Designing a nanobody against a bacterial DUF302 domain-containing protein

A leucine on a helix, set among charged neighbours, is the landmark of this site on the target, a bacterial DUF302 domain-containing protein. Nearby lie largely nonpolar strands and a second helix rich in polar side chains.

The target sequence is: MLYQLKTRKKILDVARDLEAAAQRHKFGIMGVIDLRAKMQEKGVAYDRDCLIVEVCNPQQAKKVLENHPEISTVLPCRISLYAEGGEVVVATIKPTAMMEMFRAAGLDETARDVERTLTVIMEEACR

The starting binder, a nanobody of 113 residues, is: QVQLVESGGGLVQPGRSLRLSCAASGYSLKYFTLAWYRQAPGKQRELVASINDGGKANYADSVKGRFTISRDNGKNTVYLQMNSLKPEDTAVYYCNVYRYDYWGQGTQVTVSS

Backbone model:
Amino acid sequence: MLYQLKTRKKILDVARDLEAAAQRHKFGIMGVIDLRAKMQEKGVAYDRDCLIVEVCNPQQAKKVLENHPEISTVLPCRISLYAEGGEVVVATIKPTAMMEMFRAAGLDETARDVERTLTVIMEEACR
Amino acid sequence: QVQLVESGGGLVQPGRSLRLSCAASGYSLKYFTLAWYRQAPGKQRELVASINDGGKANYADSVKGRFTISRDNGKNTVYLQMNSLKPEDTAVYYCNVYRYDYWGQGTQVTVSS
Repeated sequence: MLYQLKTRKKILDVARDLEAAAQRHKFGIMGVIDLRAKMQEKGVAYDRDCLIVEVCNPQQAKKVLENHPEISTVLPCRISLYAEGGEVVVATIKPTAMMEMFRAAGLDETARDVERTLTVIMEEACR
Repeated sequence: QVQLVESGGGLVQPGRSLRLSCAASGYSLKYFTLAWYRQAPGKQRELVASINDGGKANYADSVKGRFTISRDNGKNTVYLQMNSLKPEDTAVYYCNVYRYDYWGQGTQVTVSS
């Protein structure tokens, strides 16, 4: 269900390299959510570094959304970066697993293509 | 590398103003809370001001009404306008991505007659 990697790089260096890798593979960064900072801003104690990086390939998104607007409920793709034991975990829900949840016939090839590209992006960010 | 470079410090007389700048490079910090800290000799580094990604600022009590933090995401830069400077403001000033271990070398501010 999840694809995940670990790296010893600092979390903001991973985020930077993830953005650069995404751009090389035609994915734009739509947003970054600093969950620790957001929770602390609201008075909720939370000490783990945790970033949610939202990435999108507009052409692939159009392919999906043209006939399946309900899939917008799980777009854009989200890549989580979080601290664990002196490392940074880089994780995403597999696009193929998401498409299975929606039972969206005709999107299997698109989901596999996105998953392959996300895997490469994530691997590049961790190197 | 994500890098932060502070500038704008100097020696000024009490009551004068300085504007500090911190240029970030290597990564756009527009989604992050940015902060200024200061460290006087023999003291611990203390938070002076912070500004979240939406532009909401918070200040230490000792600088409220005198200092203003601002950001320009297009230049990937955070500023600290320091008015009505006092000798007690003498310190090395550091910018920081709030609660991350990313620091520059700092810029010295000295307020003396």

Numbering runs sequentially along each chain and follows no antibody scheme. No experiment stands behind the structures or binding outcomes here; all are computed predictions.

The leucine is target L12, and at the start it is surrounded by binder V2 from the framework, F32 from CDR1, and V97, Y100 and Y102 from CDR3. The binder's CDR2 meets the second helix, where N52 hydrogen-bonds to target E41 and D53 pairs with target K38. Each mutant is built on the running best, and its changes are carried forward only if predicted binding improves.

1. F32L alters a CDR1 ring that rests against target L12 and L51. Carrying it, the binder is predicted to be essentially unchanged in binding, so the starting design remains the running best. The leucine only grazes target L12, V32, D34 and L51, which suggests that close packing here is dispensable.

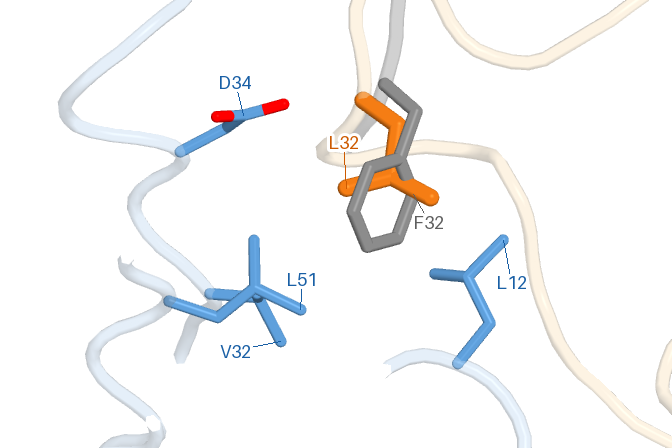
F32L is shown with target L12, V32, D34 and L51, with the old side chain gray, the new one orange and the target's residues blue. In every panel, a dashed line is a polar contact in that particular model; the text goes by what most predictions agree on, which may be fewer bonds.

2. D101W replaces a CDR3 aspartate that holds target K10 through a salt bridge and a backbone hydrogen bond. It yields a binder expected to grip about as firmly as the running best, and D101 stays. The tryptophan lies against K10, while binder Y100 loses contact with target D34. New packing may offset the lost polar bonds.

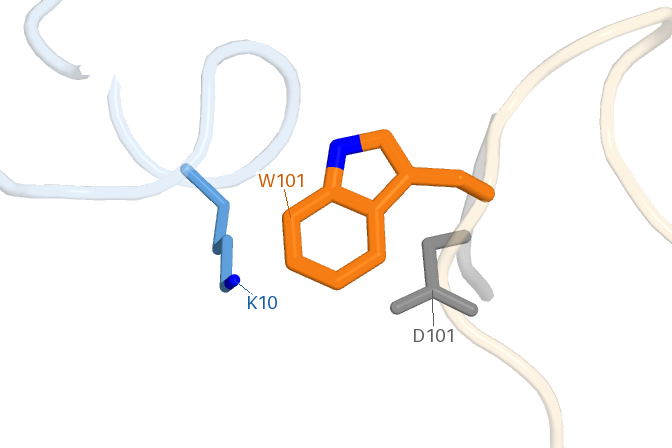
D101W is shown beside target K10.

3. Y31Q changes a CDR1 tyrosine lying over target G31 and V32. With it in place, the target is predicted to be engaged worse than by the running best, and Y31 stays. Glutamine retains only the V32 contact. Glycine leaves a strand's backbone exposed, and a flat ring probably covers that surface better than a flexible amide.

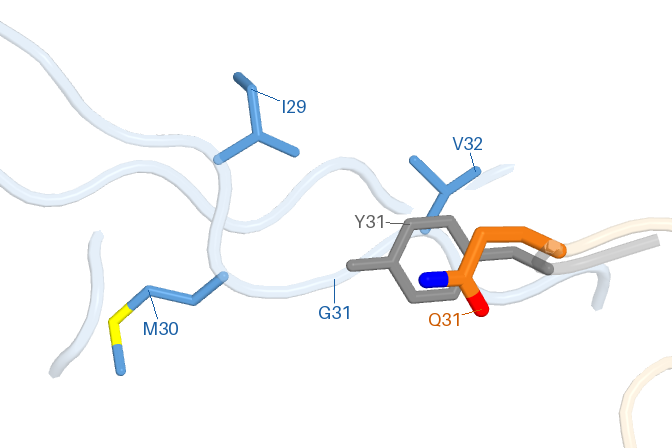
Y31Q is shown with target I29, M30, G31 and V32.

4. K30R exchanges a CDR1 lysine that has no lasting contact with the target. If it is introduced, binding is expected to stay about the same, so it is not kept. Arginine finds no stable partner either, which likely explains the result.

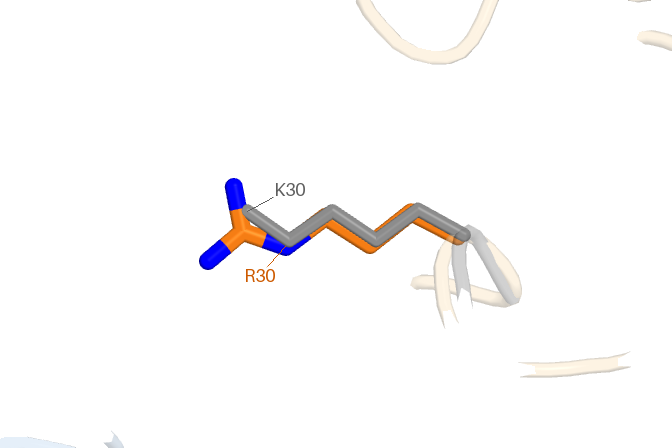
K30R is shown with no target residue near enough to draw.

5. T33F replaces a CDR1 threonine that just brushes target A37. The predicted call is that it greatly enhances binding, and this mutant becomes the running best. The phenylalanine settles against target A37, K38 and E41, although binder Y100 loses its hydrogen bond to target D34. The likely gain is buried surface: alanine leaves room on the helix, and the carbon stems of lysine and glutamate can cradle a ring.

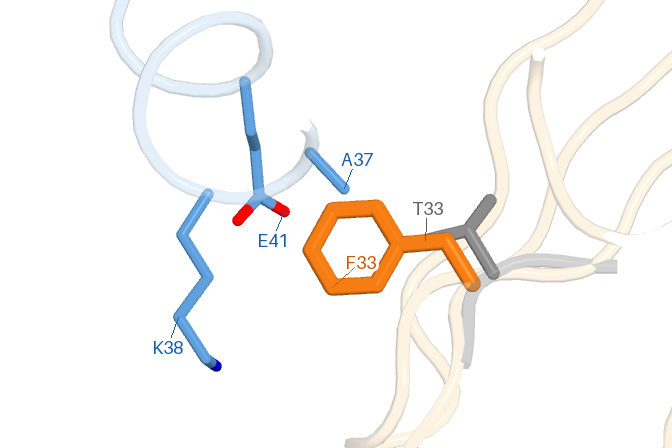
T33F is shown with target A37, K38 and E41.

6. Y98F removes the hydroxyl from a CDR3 tyrosine in light contact with target R36, A37 and Q40. The mutant's predicted affinity is about that of the running best, and Y98 stays. Phenylalanine still skims A37 and Q40, so the hydroxyl seems to add little.

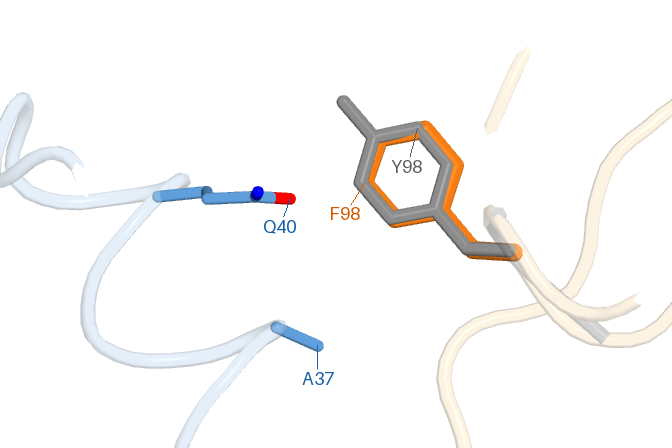
Y98F is shown with target A37 and Q40.

7. Y27F removes the hydroxyl from a CDR1 tyrosine that leans on target A15 and R16. Carrying it, the binder is improved in predicted binding and becomes the running best. The ring now meets target L12 and R16, binder Y31 reaches target I29, and binder Y100 regains its hydrogen bond to target D34. A less polar ring plausibly suits the leucine, though the neighbouring adjustments may also contribute.

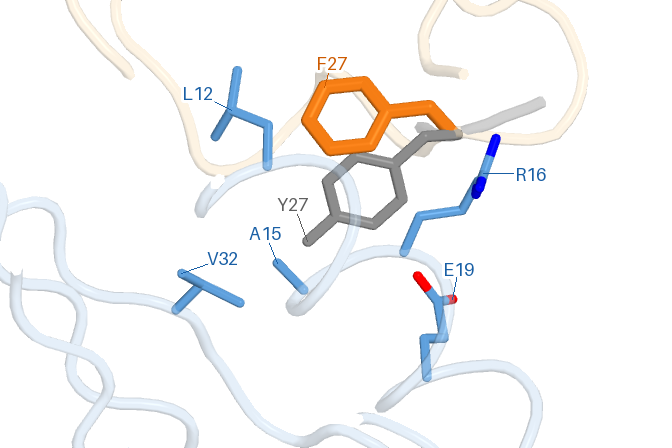
Y27F is shown with target L12, A15, R16, E19 and V32.

8. G26D, D53E and R99G come together. Binder G26 grazes target R16, D53 pairs with target K38, and R99 lies against target Q40, hydrogen-bonding to it and making a backbone bond with target R36. The set yields a binder modelled to grip more firmly, and all three enter the running best. D26 still only grazes R16, E53 keeps the salt bridge, and G99 nearly leaves the target. Binder Y98 takes up the backbone bond with R36, and Y100 gains packing with target R36 and D49. Glycine may let CDR3 settle closer, but no change can be credited alone.

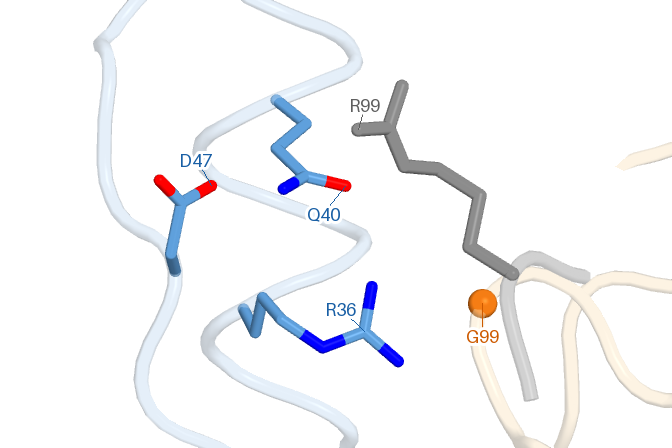
R99G is shown with target R36, Q40 and D47.

9. S28Q lengthens a CDR1 serine that lightly meets target E19. With it in place, the target is predicted to be engaged about as well as by the running best, and S28 stays. Glutamine makes the same faint contact, and binder N52 gains packing with target E41. Position 28 appears peripheral.

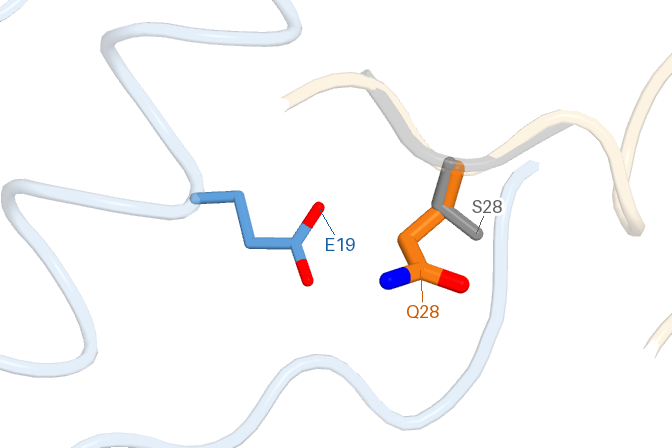
S28Q is shown beside target E19.

10. Y31S, F32L and F33I alter consecutive CDR1 rings. Y31 covers target I29, G31 and V32; F32 meets target L12, V32 and L51; and F33 meets target A37, K38 and E41. If all are introduced, binding is expected to weaken sharply, so the rings stay. S31 keeps only V32, L32 merely brushes V32 and L51, and I33 loses K38. CDR3 also sheds contacts with target D13 and R36. Reduced packing is the likely cause; F32L alone is tolerated in the starting design, but the blame here cannot be apportioned.

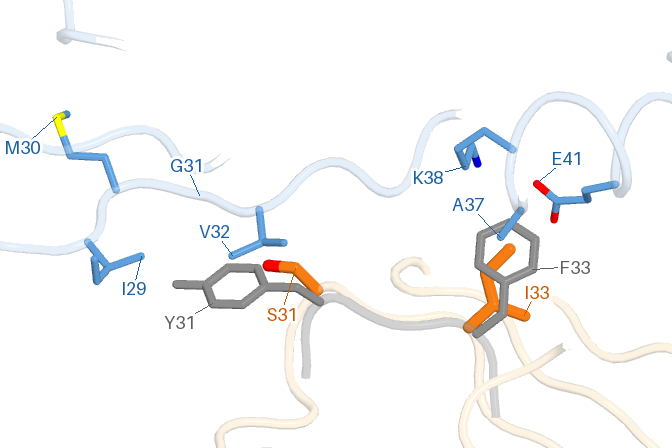
F33I and Y31S are shown with target I29, M30, G31, V32, A37, K38 and E41.

11. Y102V replaces a CDR3 tyrosine that lies along target K10, L12 and D13, hydrogen-bonding to the D13 side chain and the backbone of L12 and D13. The predicted call is reduced binding, and Y102 stays. Valine touches only L12, and binder D101 loses its backbone bond with target K10. Valine probably lacks both the reach and the hydroxyl to fasten this end of the helix.

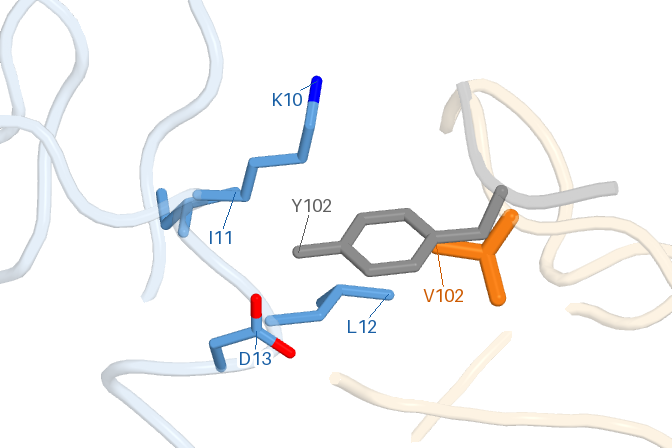
Y102V is shown with target K10, I11, L12 and D13.

12. F27R, Y31F and Y100R come together. Binder F27 rests on target L12 and R16, and Y31 on target I29, G31 and V32. Y100 sits among target I11, L12, D34, R36 and D49, hydrogen-bonding to D34. The mutant's computed affinity is far lower than that of the running best, and none is kept. R27 bonds to the L12 backbone and lies against R16, while F31 adds target M30. R100 forms salt bridges with D34 and D49 but comes close to R36. Lost ring packing and repulsion between arginines may outweigh the new bonds, though no change is isolated.

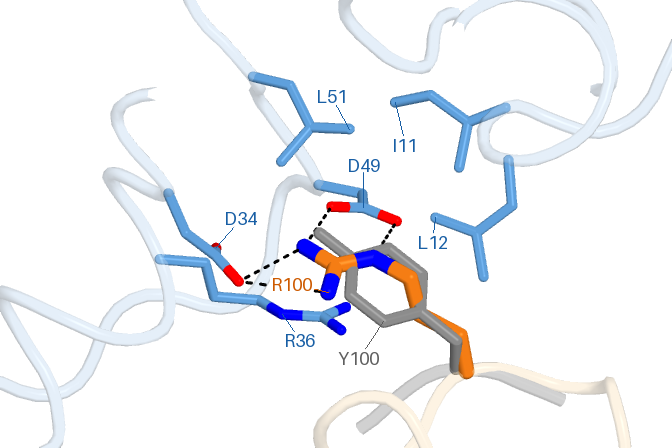
Y100R is shown with target I11, L12, D34, R36, D49 and L51.

13. Y100K changes only the CDR3 tyrosine among target I11, L12, D34, R36 and D49. Carrying it, the binder is about unchanged in predicted binding, and Y100 stays. Lysine lies against L12 and D49 and forms salt bridges with D34 and D49. Its long stem and charged tip apparently compensate for the ring, so a positive charge here need not be harmful.

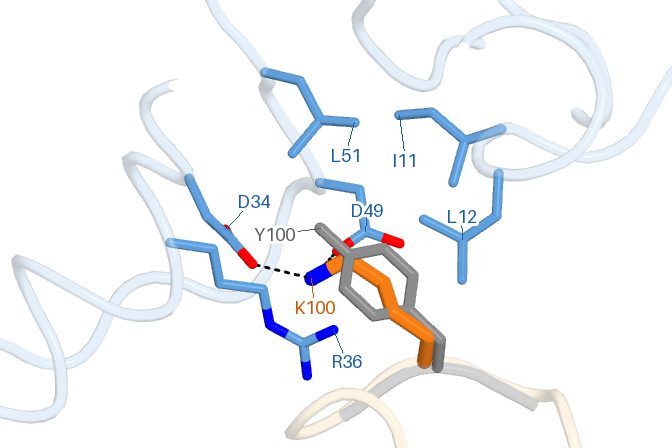
Y100K is shown with target I11, L12, D34, R36, D49 and L51.

14. D101N neutralizes a CDR3 aspartate that now holds target K10 only by a backbone hydrogen bond. It yields a binder predicted to grip about as firmly as the running best, and D101 stays. Asparagine preserves that bond, although binder Y102 loosens from target D13. As with D101W, the negative charge seems unnecessary.

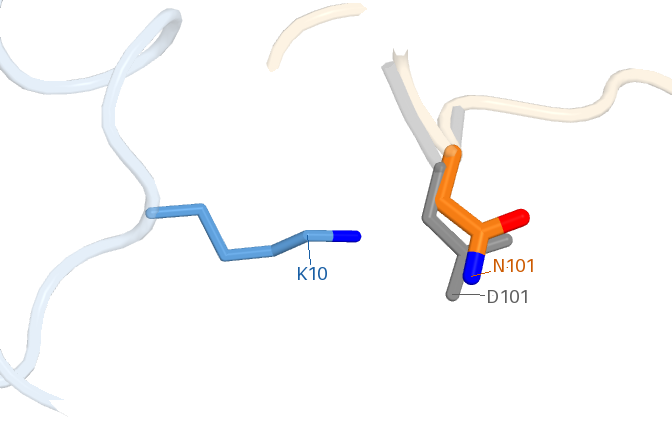
D101N is shown beside target K10.

15. Y98F returns, now that this CDR3 tyrosine makes a backbone hydrogen bond with target R36. With it in place, the target is modelled to be engaged about as well as by the running best, and Y98 stays. Phenylalanine keeps the bond, presumably because a main-chain interaction has no need of the hydroxyl.

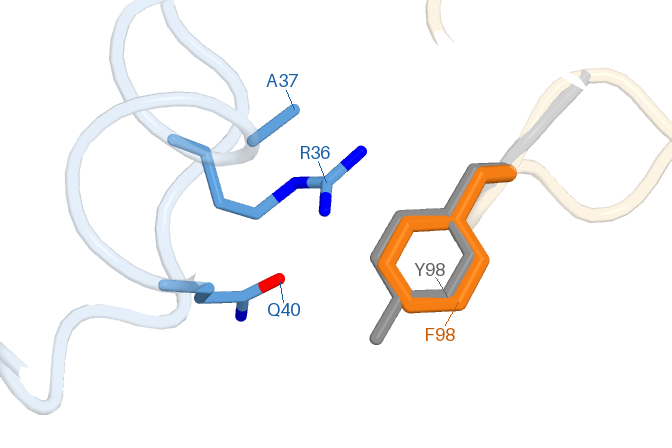
Y98F is shown with target R36, A37 and Q40.

16. F33T puts threonine back where the CDR1 ring meets target A37, K38 and E41. If it is introduced, binding is predicted to weaken, so F33 stays. Threonine makes no lasting contact, and binder Y98 and Y100 lose interactions with target R36. The reversal supports the inference that covering this helix matters.

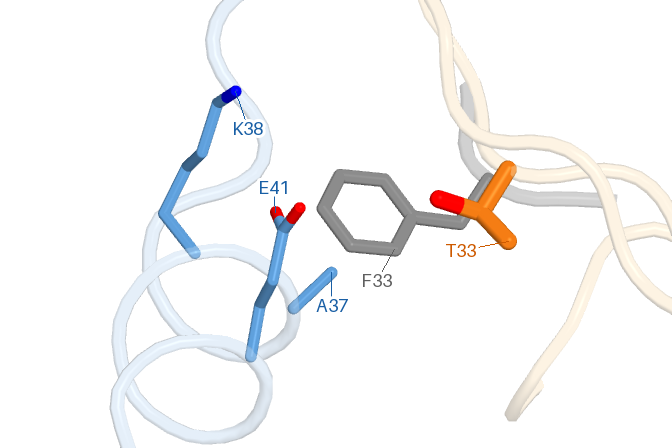
F33T is shown with target A37, K38 and E41.

17. Y100V puts a branched side chain in place of the tyrosine that spans target I11, L12, D34, R36 and D49. The predicted call is greatly reduced binding, and Y100 stays. Valine reaches only L12; binder D101 loses its bond with target K10, and Y102 lets go of L12. The longer residue probably helps position the rest of CDR3.

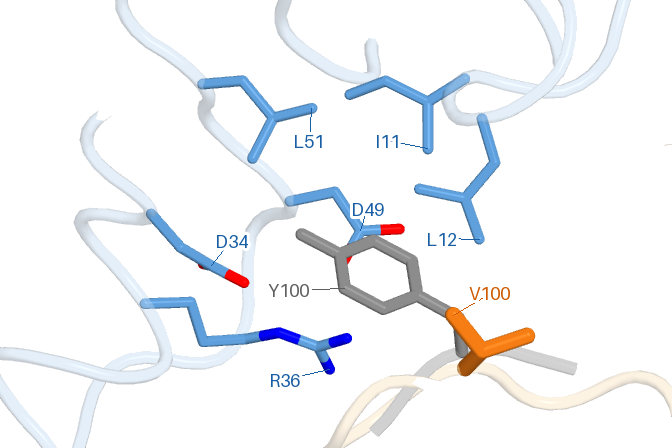
Y100V is shown with target I11, L12, D34, R36, D49 and L51.

18. Y100N substitutes an amide for the same ring, with its broad packing and its hydrogen bond to target D34. The mutant's predicted affinity is lower than that of the running best, and Y100 stays. Asparagine also reaches only target L12, and neighbouring backbone bonds with target K10 and L12 disappear. Polarity without length seems insufficient.

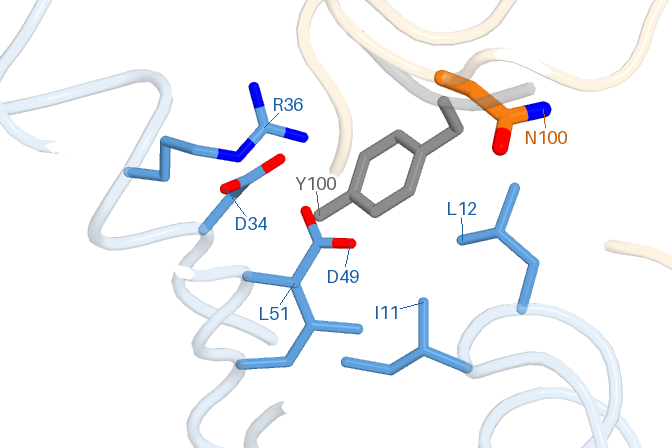
Y100N is shown with target I11, L12, D34, R36, D49 and L51.

19. G99K adds a side chain to the CDR3 glycine that skims target R36. Carrying it, the binder is about unchanged in predicted binding, and G99 stays. Lysine only brushes target R36 and Q40, while binder Y102 loses target D13 and Y31 gains a hydrogen bond to the backbone of target I29. This cautions against attributing the gain in mutant 8 simply to glycine or to removal of a positive charge.

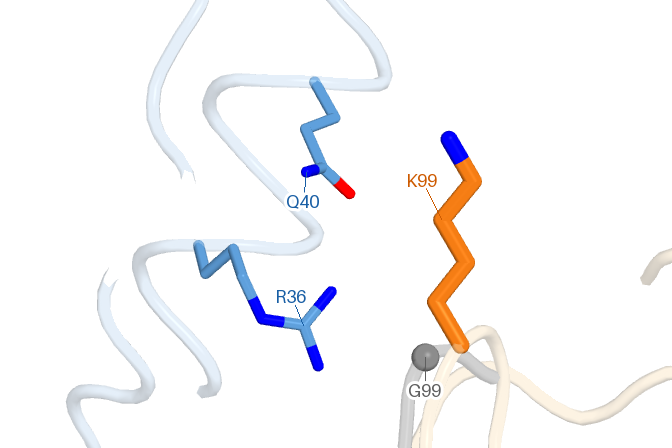
G99K is shown with target R36 and Q40.

The overall best is mutant 8, which carries G26D, Y27F, T33F, D53E and R99G. It is predicted to bind far better than the starting design, and its interface is modelled with confidence.

Its sequence is: QVQLVESGGGLVQPGRSLRLSCAASDFSLKYFFLAWYRQAPGKQRELVASINEGGKANYADSVKGRFTISRDNGKNTVYLQMNSLKPEDTAVYYCNVYGYDYWGQGTQVTVSS

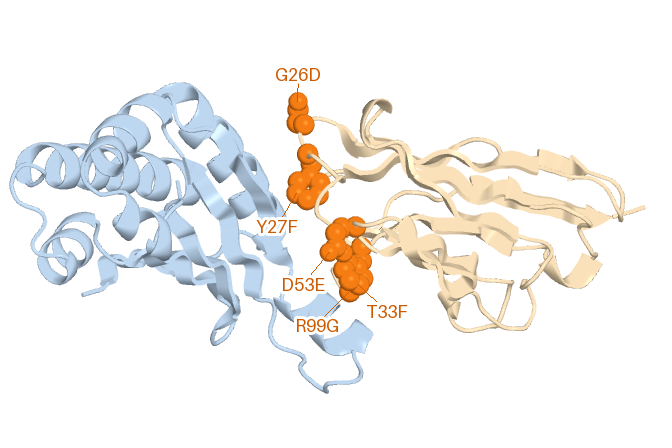
The final complex is shown with the target pale blue, the binder pale orange and the side chains that differ from the start as orange spheres.

For this target, the predictions favor a binder that surrounds L12 and spreads aromatic side chains over the adjoining surfaces. In CDR1, they favor phenylalanine at 33 against target A37, K38 and E41, the clearest single gain. They also prefer phenylalanine to tyrosine at 27, beside target L12 and R16, and tyrosine to glutamine at 31, over the target strand. Position 32 accepts leucine, at least in the starting design.

In CDR3, the predictions favor a side chain at 100 long enough to touch target L12 while offering a hydrogen bond or salt bridge to target D34; tyrosine and lysine both serve. At 102 they favor tyrosine, which bonds to the backbone of the L12 helix. Binder V2, N52, E53 and V97 also contact the target, but their individual worth is untested, and G26D, D53E and R99G are supported only as a set.

Binder positions 28, 30, 98, 99 and 101 tolerate the single changes tried. What the predictions disfavor is a short side chain at 33, 100 or 102, shrinking the rings at 31 to 33 together, and the combination of arginines at 27 and 100 with Y31F.